# Tuning a minibinder against ubiquitin-related modifier 1

Target, ubiquitin-related modifier 1 from Aspergillus oryzae: MTTDTEINPESARPEAHGSLSVTVEFTGGLEMLFSNERKHSVTLPARLSDGGRPSISFLLEYLVKNVMKDERKELFMLEDNVRPGILVLINDADWELEGEEKYELQPADNIVFVSTLHGG

Starting minibinder: SSALRALRPGETEREREIRLTRILLEAAQQFFVLLQAYIRQKMKEVEELRKTDPKEADKEEARVRNMEKKDIPQMEQEIKELAEELKALQ

Structure prediction before any mutation:
């Protein structure tokens, strides 16, 4: 038996319903900014300190603060959002259809970031 | 799998592989352009810094050159591999 301490099992307890896991993928060269790893499992609080739910905006801030090991933030973010030319897919749908940065994350969501000049 | 990666109506598996490889190649080429532009901008900043603090400018230049030496060949190799894969599929 392994406890999922490395995978944050205590965060999944009832009081911490309070945690939410999503998969994030980086492609088109963006993975260079994230340790050359394409796929990341990310665990977030299910509720923010203001009582709200984590959105893509929250995920972006989290990724830059906690996952990105590269100093070149402008290759990923500009003014608190993805830079122009990054396509964002939420469960394979263009995020434009889902509310863009305001989309509220759901358990097991798959979020893909693709660097492209046209943004989709 | 995802809708982007899903087989489209009337598309063979080989045609899907060509489509996905072309998308990745184009994405990598565009990121490479942005990476090169980033390096150029940083070197402009180094030359401005050199006017007032040459010792810090030397340190920053070494940092930018190391970034270039590591990252440019990596992207060149990835682009080359995607281009070769695309050619082999066609």
């Amino acid at each position: 038996m392994t406890t999922d301490t490395e995978i944050n099992p205590e965060s999944a307890r009832p009081e911490a319903h309070g945690s939410l896991s999503v998969t994030v993928e980086f492609t088109g060269g963006l993975e260079m900014l994230f340790s050359n790893e394409r796929k990341h499992s990310v665990t977030l609080p299910a509720r923010l300190s203001d009582g709200g739910r984590p959105s893509i905006s929250f995920l972006l801030e989290y990724l830059v603060k906690n996952v990105m090991k590269d100093e070149r933030k402008e290759l990923f973010m500009l003014e608190d959002n993805v830079r122009p030319g990054i396509l964002v897919l939420i469960n394979d749908a263009d995020w434009e259809l889902e509310g863009e940065e305001k989309y509220e994350l759901q358990p097991a969501d798959n979020i893909v970031f693709v660097s492209t000049l046209h943004g989709g | 799998s995802s809708a982007l990666r899903a087989l489209r109506p009337g598309e063979t598996e080989r045609e899907r592989e060509i489509r996905l490889t072309r998308i990745l190649l184009e994405a990598a080429q565009q990121f490479f352009v942005l990476l090169q532009a980033y390096i150029r901008q940083k070197m402009k900043e180094v030359e401005e810094l050199r006017k007032t603090d040459p010792k810090e400018a030397d340190k920053e230049e070494a940092r930018v050159r190391n970034m270039e030496k590591k990252d440019i060949p990596q992207m060149e190799q990835e682009i080359k591999e995607l281009a070769e894969e695309l050619k082999a599929l066609q």

All structures and changes in binding described here are computed predictions, not measurements.

## 1. Candidate Q30M/M67R

Problem: Is predicted binding lower or higher after the binder mutations Q30M/M67R?

Solution: Lower. The binder changes pose: position 30 in helix 1 leaves target Leu117 for Arg72 and Leu75, while position 67 in helix 2 trades packing against target Arg72 for a salt bridge to Glu31. Neither mutation can be blamed alone. The starting design remains the parent sequence.

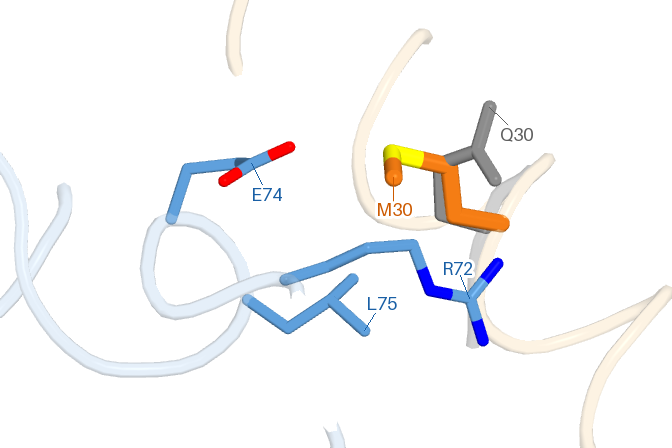
Q30M with target Arg72, Glu74 and Leu75, the old binder overlaid on the new pose (old side chain gray, new orange, target blue). Each close-up shows one of several predicted models, with close polar atoms joined by dashes; the description keeps to bonds found in a majority of the models.

## 2. Candidate M75L

Problem: With M75L, does the binder hold the target any differently?

Solution: Yes, its predicted hold loosens. In helix 2, Met75 rests against target Gly29 and Met32, which leucine only grazes. The shorter, branched side chain may lack the reach here.

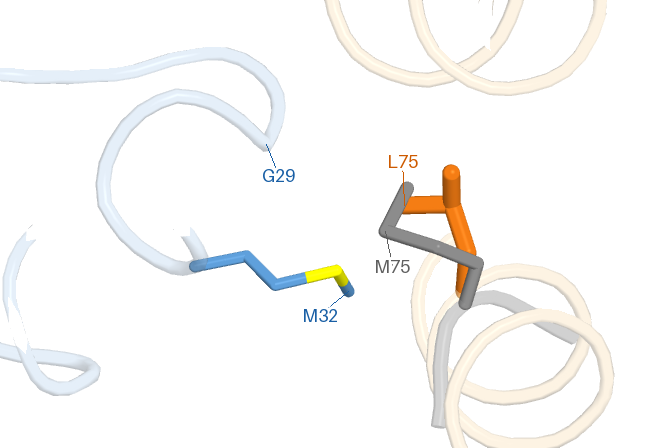
M75L with target Gly29 and Met32.

## 3. Candidate F31R/L34F/K55E

Problem: What does F31R/L34F/K55E do to binding?

Solution: It weakens predicted binding. Binder Phe31 covers target Gly29, Leu30, Met32, Leu33 and Leu75, a nonpolar patch probably unsuited to a charge. In the altered pose, Arg31 pairs with target Glu96, and position 34 moves from target Arg83 to the surface around Val114. Position 55 makes no lasting contact either way.

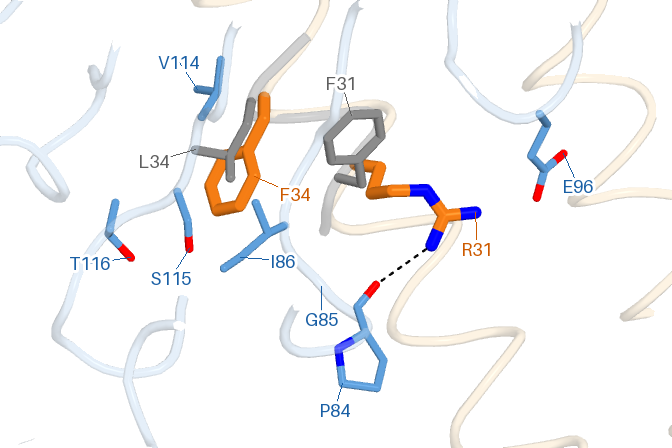
F31R/L34F with target Pro84, Glu96, Val114 and neighbors.

## 4. Candidate F31M/L35F

Problem: What happens if we go with F31M/L35F?

Solution: Modelled binding gets weaker. The pose changes, and Met31 retains only target Gly29 and Leu33, while Phe35 meets target Met32 as leucine does. Losing the broad ring at position 31 is a plausible cause, though it is not isolated.

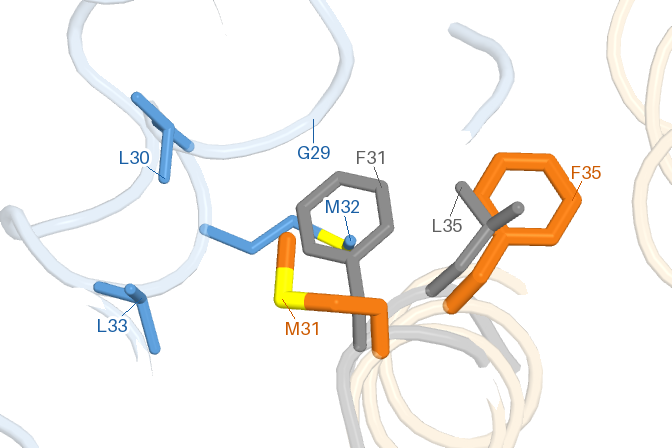
F31M/L35F with target Gly29, Leu30, Met32 and Leu33.

## 5. Candidate R5Y/Q77R

Problem: How does predicted affinity change with R5Y/Q77R?

Solution: Predicted affinity holds steady. Binder loop position 5 exchanges a salt bridge with target Glu25 for packing against Leu87, Leu89 and Val114, perhaps an even trade. Position 77 has no stable partner. The parent sequence stays.

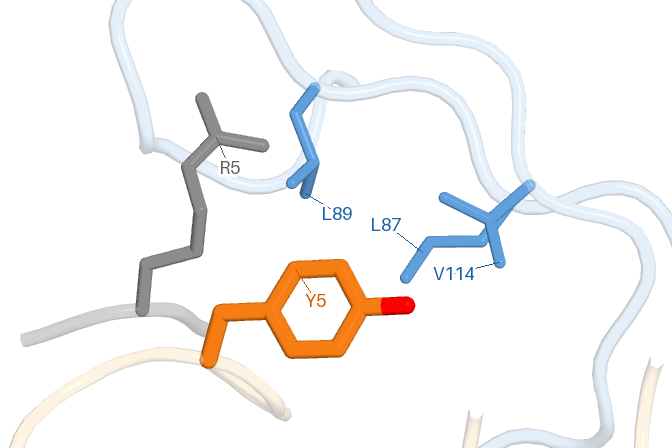
R5Y with target Leu87, Leu89 and Val114.

## 6. Candidate R63I

Problem: Does R63I reduce the binder's hold?

Solution: Yes, the predicted hold is reduced. Arg63 in helix 2 forms a salt bridge with target Glu71, whereas isoleucine finds no partner. The cost may reflect that loss in this parent sequence, or a β-branched side chain sitting poorly in a helix.

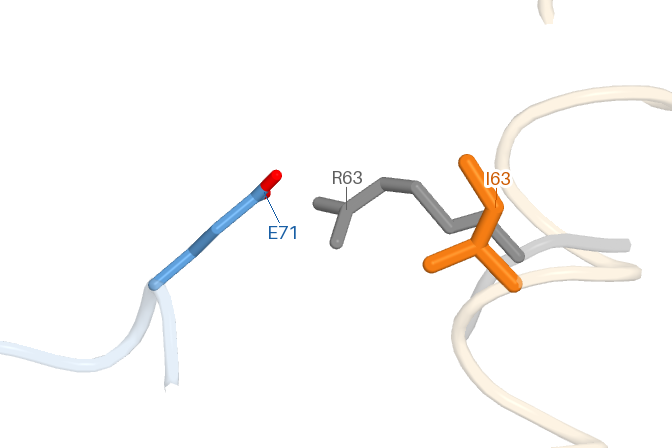
R63I with target Glu71.

## 7. Candidate A27L/Q30L

Problem: Is binding lower or higher after A27L/Q30L?

Solution: It is predicted to be far lower. In the parent sequence, Ala27 nestles against target Gly28 and Gln30 against target Leu117. The candidate cannot be placed reliably, so crowding at Gly28 is only a guess.

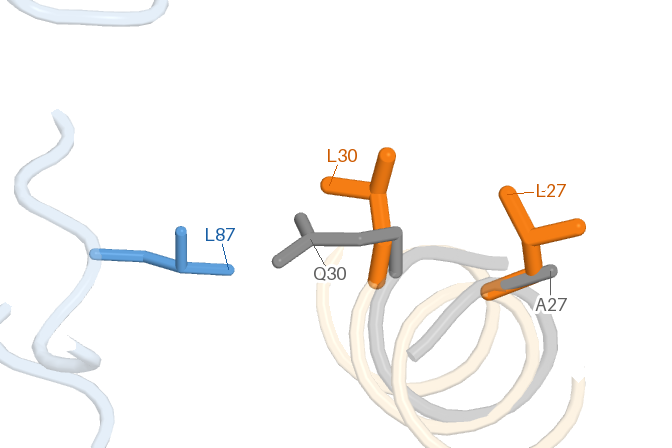
A27L/Q30L with target Leu87.

## 8. Candidate A37E

Problem: If we swap in A37E, does the hold change?

Solution: Yes, the binder is predicted to hold on better. Position 37 in helix 1 has no stable target contact before or after, so its contacts do not explain the gain. Elsewhere, binder Leu4 adds a backbone hydrogen bond with target Asp92. This candidate becomes the parent sequence.

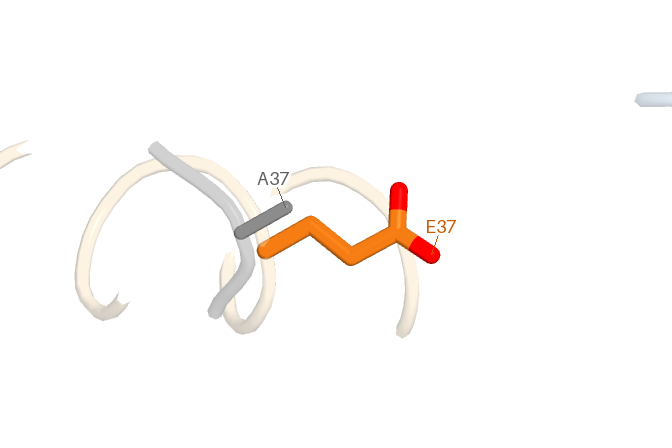
A37E, with no target residue near enough to draw.

## 9. Candidate Q30N

Problem: What does Q30N do to binding?

Solution: Nothing notable, by prediction. The shorter amide keeps target Leu117 and adds Thr116, apparently serving equally well. The parent sequence is unchanged.

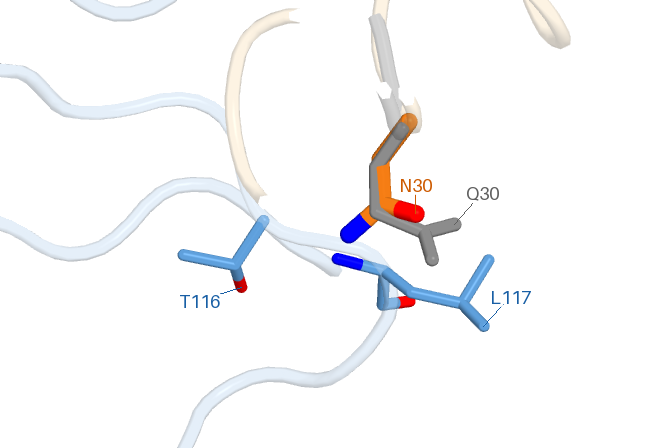
Q30N with target Thr116 and Leu117.

## 10. Candidate A28N/E78K

Problem: What happens to binding with A28N/E78K?

Solution: Predicted binding improves. Glu78 in helix 2 lies near the like-charged target Glu31, and lysine turns that repulsion into a salt bridge. Binder position 28 only brushes the target before and after. The charge reversal seems the likelier cause, but neither mutation is tested alone. Both are carried forward.

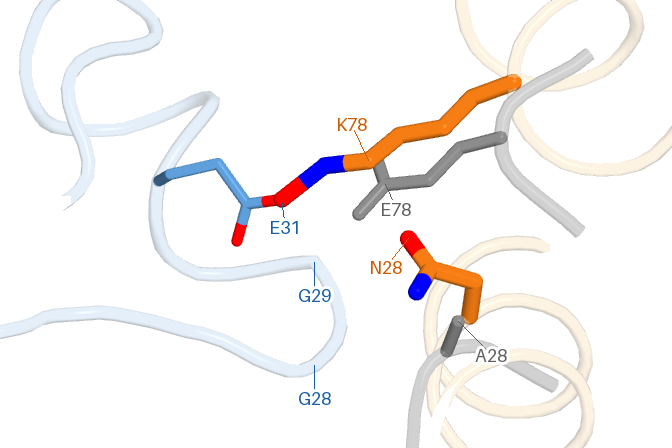
A28N/E78K with target Gly28, Gly29 and Glu31.

## 11. Candidate A27H/M75L

Problem: How does affinity respond to A27H/M75L?

Solution: Predicted affinity falls. The bulkier His27 leaves target Gly28 for Val114 and Thr116, and binder Leu75 scarcely reaches target Met32. Binder Phe31 also loses target Leu30 and Leu33. Either mutation could be responsible, and neither is kept.

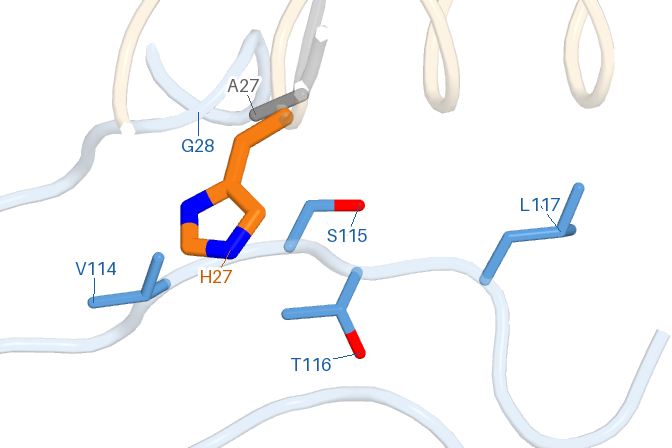
A27H with target Gly28, Val114, Thr116 and neighbors.

## 12. Candidate R63N

Problem: Does R63N loosen the binder's hold?

Solution: No, the modelled hold is essentially unaffected. The salt bridge to target Glu71 disappears, so it seems dispensable in this parent sequence. New loop contacts, including binder Ser2 with target Asp94 and Leu97, may compensate. The mutation is not retained.

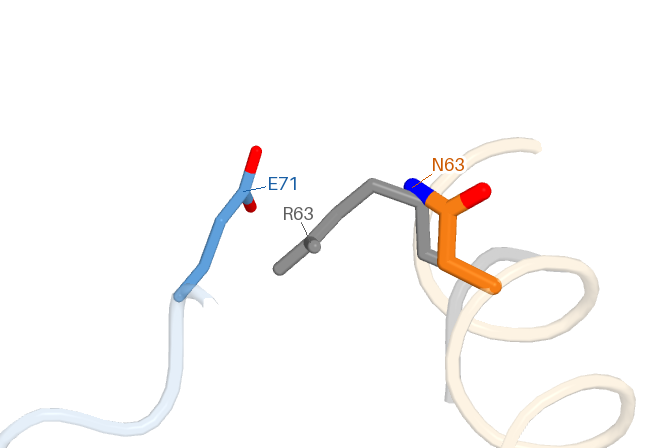
R63N with target Glu71.

## 13. Candidate R63D/R65K

Problem: Is binding lower or higher after R63D/R65K?

Solution: Neither; predicted binding is about the same. Asp63 gives up target Glu71, and position 65 has no lasting contact either way. Since even an acid is tolerated, the lost bridge alone probably does not explain R63I. The parent sequence stands.

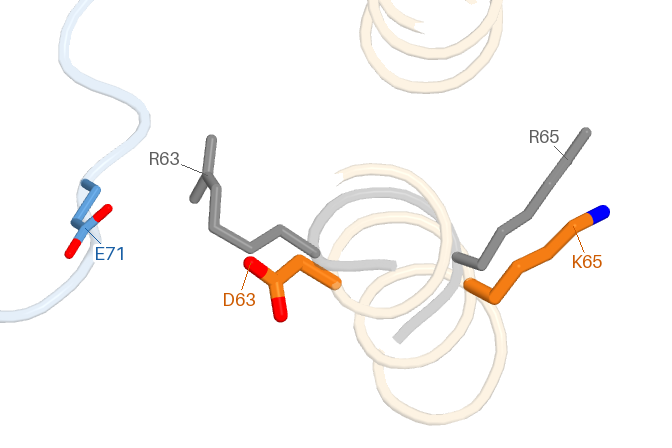
R63D/R65K with target Glu71.

## 14. Candidate R5Y/Q30N/R63K

Problem: Does the R5Y/Q30N/R63K variant hold the target any differently?

Solution: Yes, its predicted hold is firmer. In this parent sequence, Arg5 pairs with target Asp92 but sits near the like-charged Arg38. Tyrosine sheds both interactions and lies against target Leu89. Asn30 keeps target Leu117 and adds His118, while Lys63 preserves the bridge to target Glu71. R5Y and Q30N appear in earlier neutral candidates, so context or combination may matter. All three are carried forward.

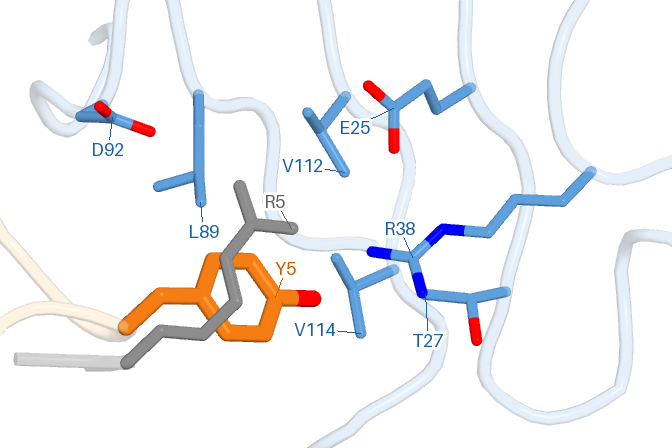
R5Y with target Arg38, Leu89, Asp92 and neighbors.

## 15. Candidate R40A/M75L

Problem: What does R40A/M75L do to binding?

Solution: It slightly strengthens predicted binding. Position 40 in helix 1 has no stable contact either way. Binder Leu75 now sits against target Met32, which may be why it is tolerated this time. Binder Leu4 and Tyr5 gain backbone hydrogen bonds to target Asp92, although Phe31 loses target Leu30, Met32 and Leu75. Credit cannot be divided, and both mutations join the parent sequence.

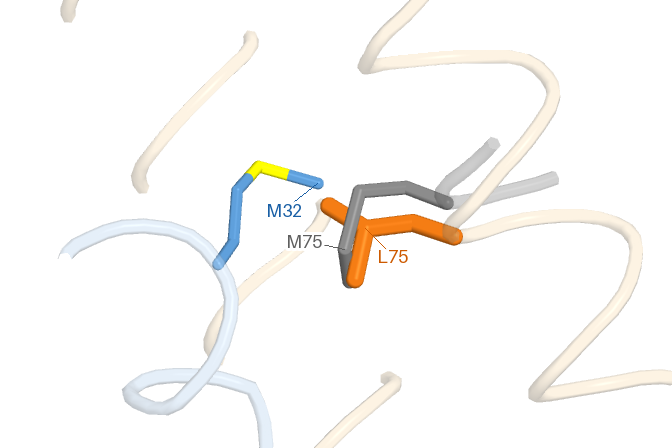
M75L with target Met32.

## 16. Candidate A3G

Problem: What happens if we go with A3G?

Solution: Computed binding is roughly unchanged. Alanine and glycine at this binder loop position both merely skim target Asp92, so the methyl group probably contributes little. The mutation is not kept.

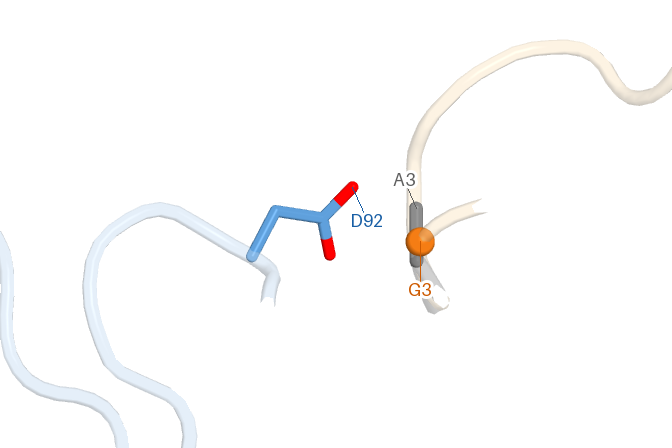
A3G with target Asp92.

## The resulting design

Candidate 15 is the best overall, with far better predicted binding than the start. It carries R5Y/A28N/Q30N/A37E/R40A/R63K/M75L/E78K.

Final sequence: SSALYALRPGETEREREIRLTRILLEANQNFFVLLQEYIAQKMKEVEELRKTDPKEADKEEAKVRNMEKKDIPQLEQKIKELAEELKALQ

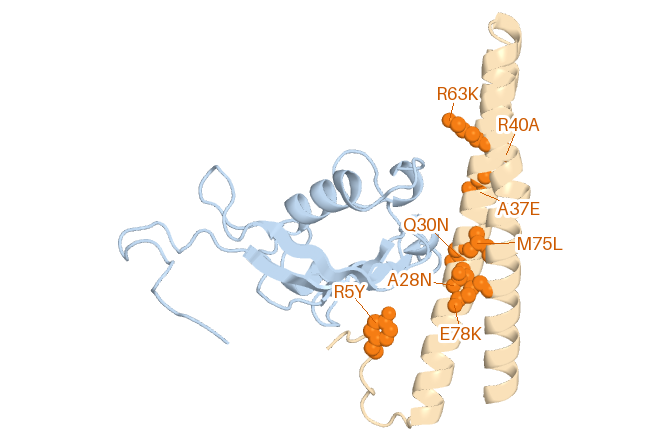
The final complex, with the target pale blue, the binder pale orange and the mutated side chains as orange spheres.

## What this target wants

In helix 1, the predictions favor a small Ala27 against target Gly28, an amide at position 30 beside target Leu117, and aromatic Phe31 on target Gly29 and Leu33. Binder Leu34 and Tyr38 cover target Leu75. The binder's opening loop offers backbone hydrogen bonds to target Asp92 and lays Tyr5 against target Leu89 and Val112.

In helix 2, they favor a nonpolar residue at position 75 that reaches target Met32. Binder Asp71, never varied, pairs with target Arg72. Lysine appears preferable to glutamate at position 78, although its bridge to target Glu31 is not among the final contacts. Position 63 pairs with target Glu71 when positive but tolerates asparagine or aspartate.

The predictions argue against isoleucine at binder position 63 and, judging from combined mutations, against bulk at 27, nonpolar replacements at 30 and removal of the ring at 31.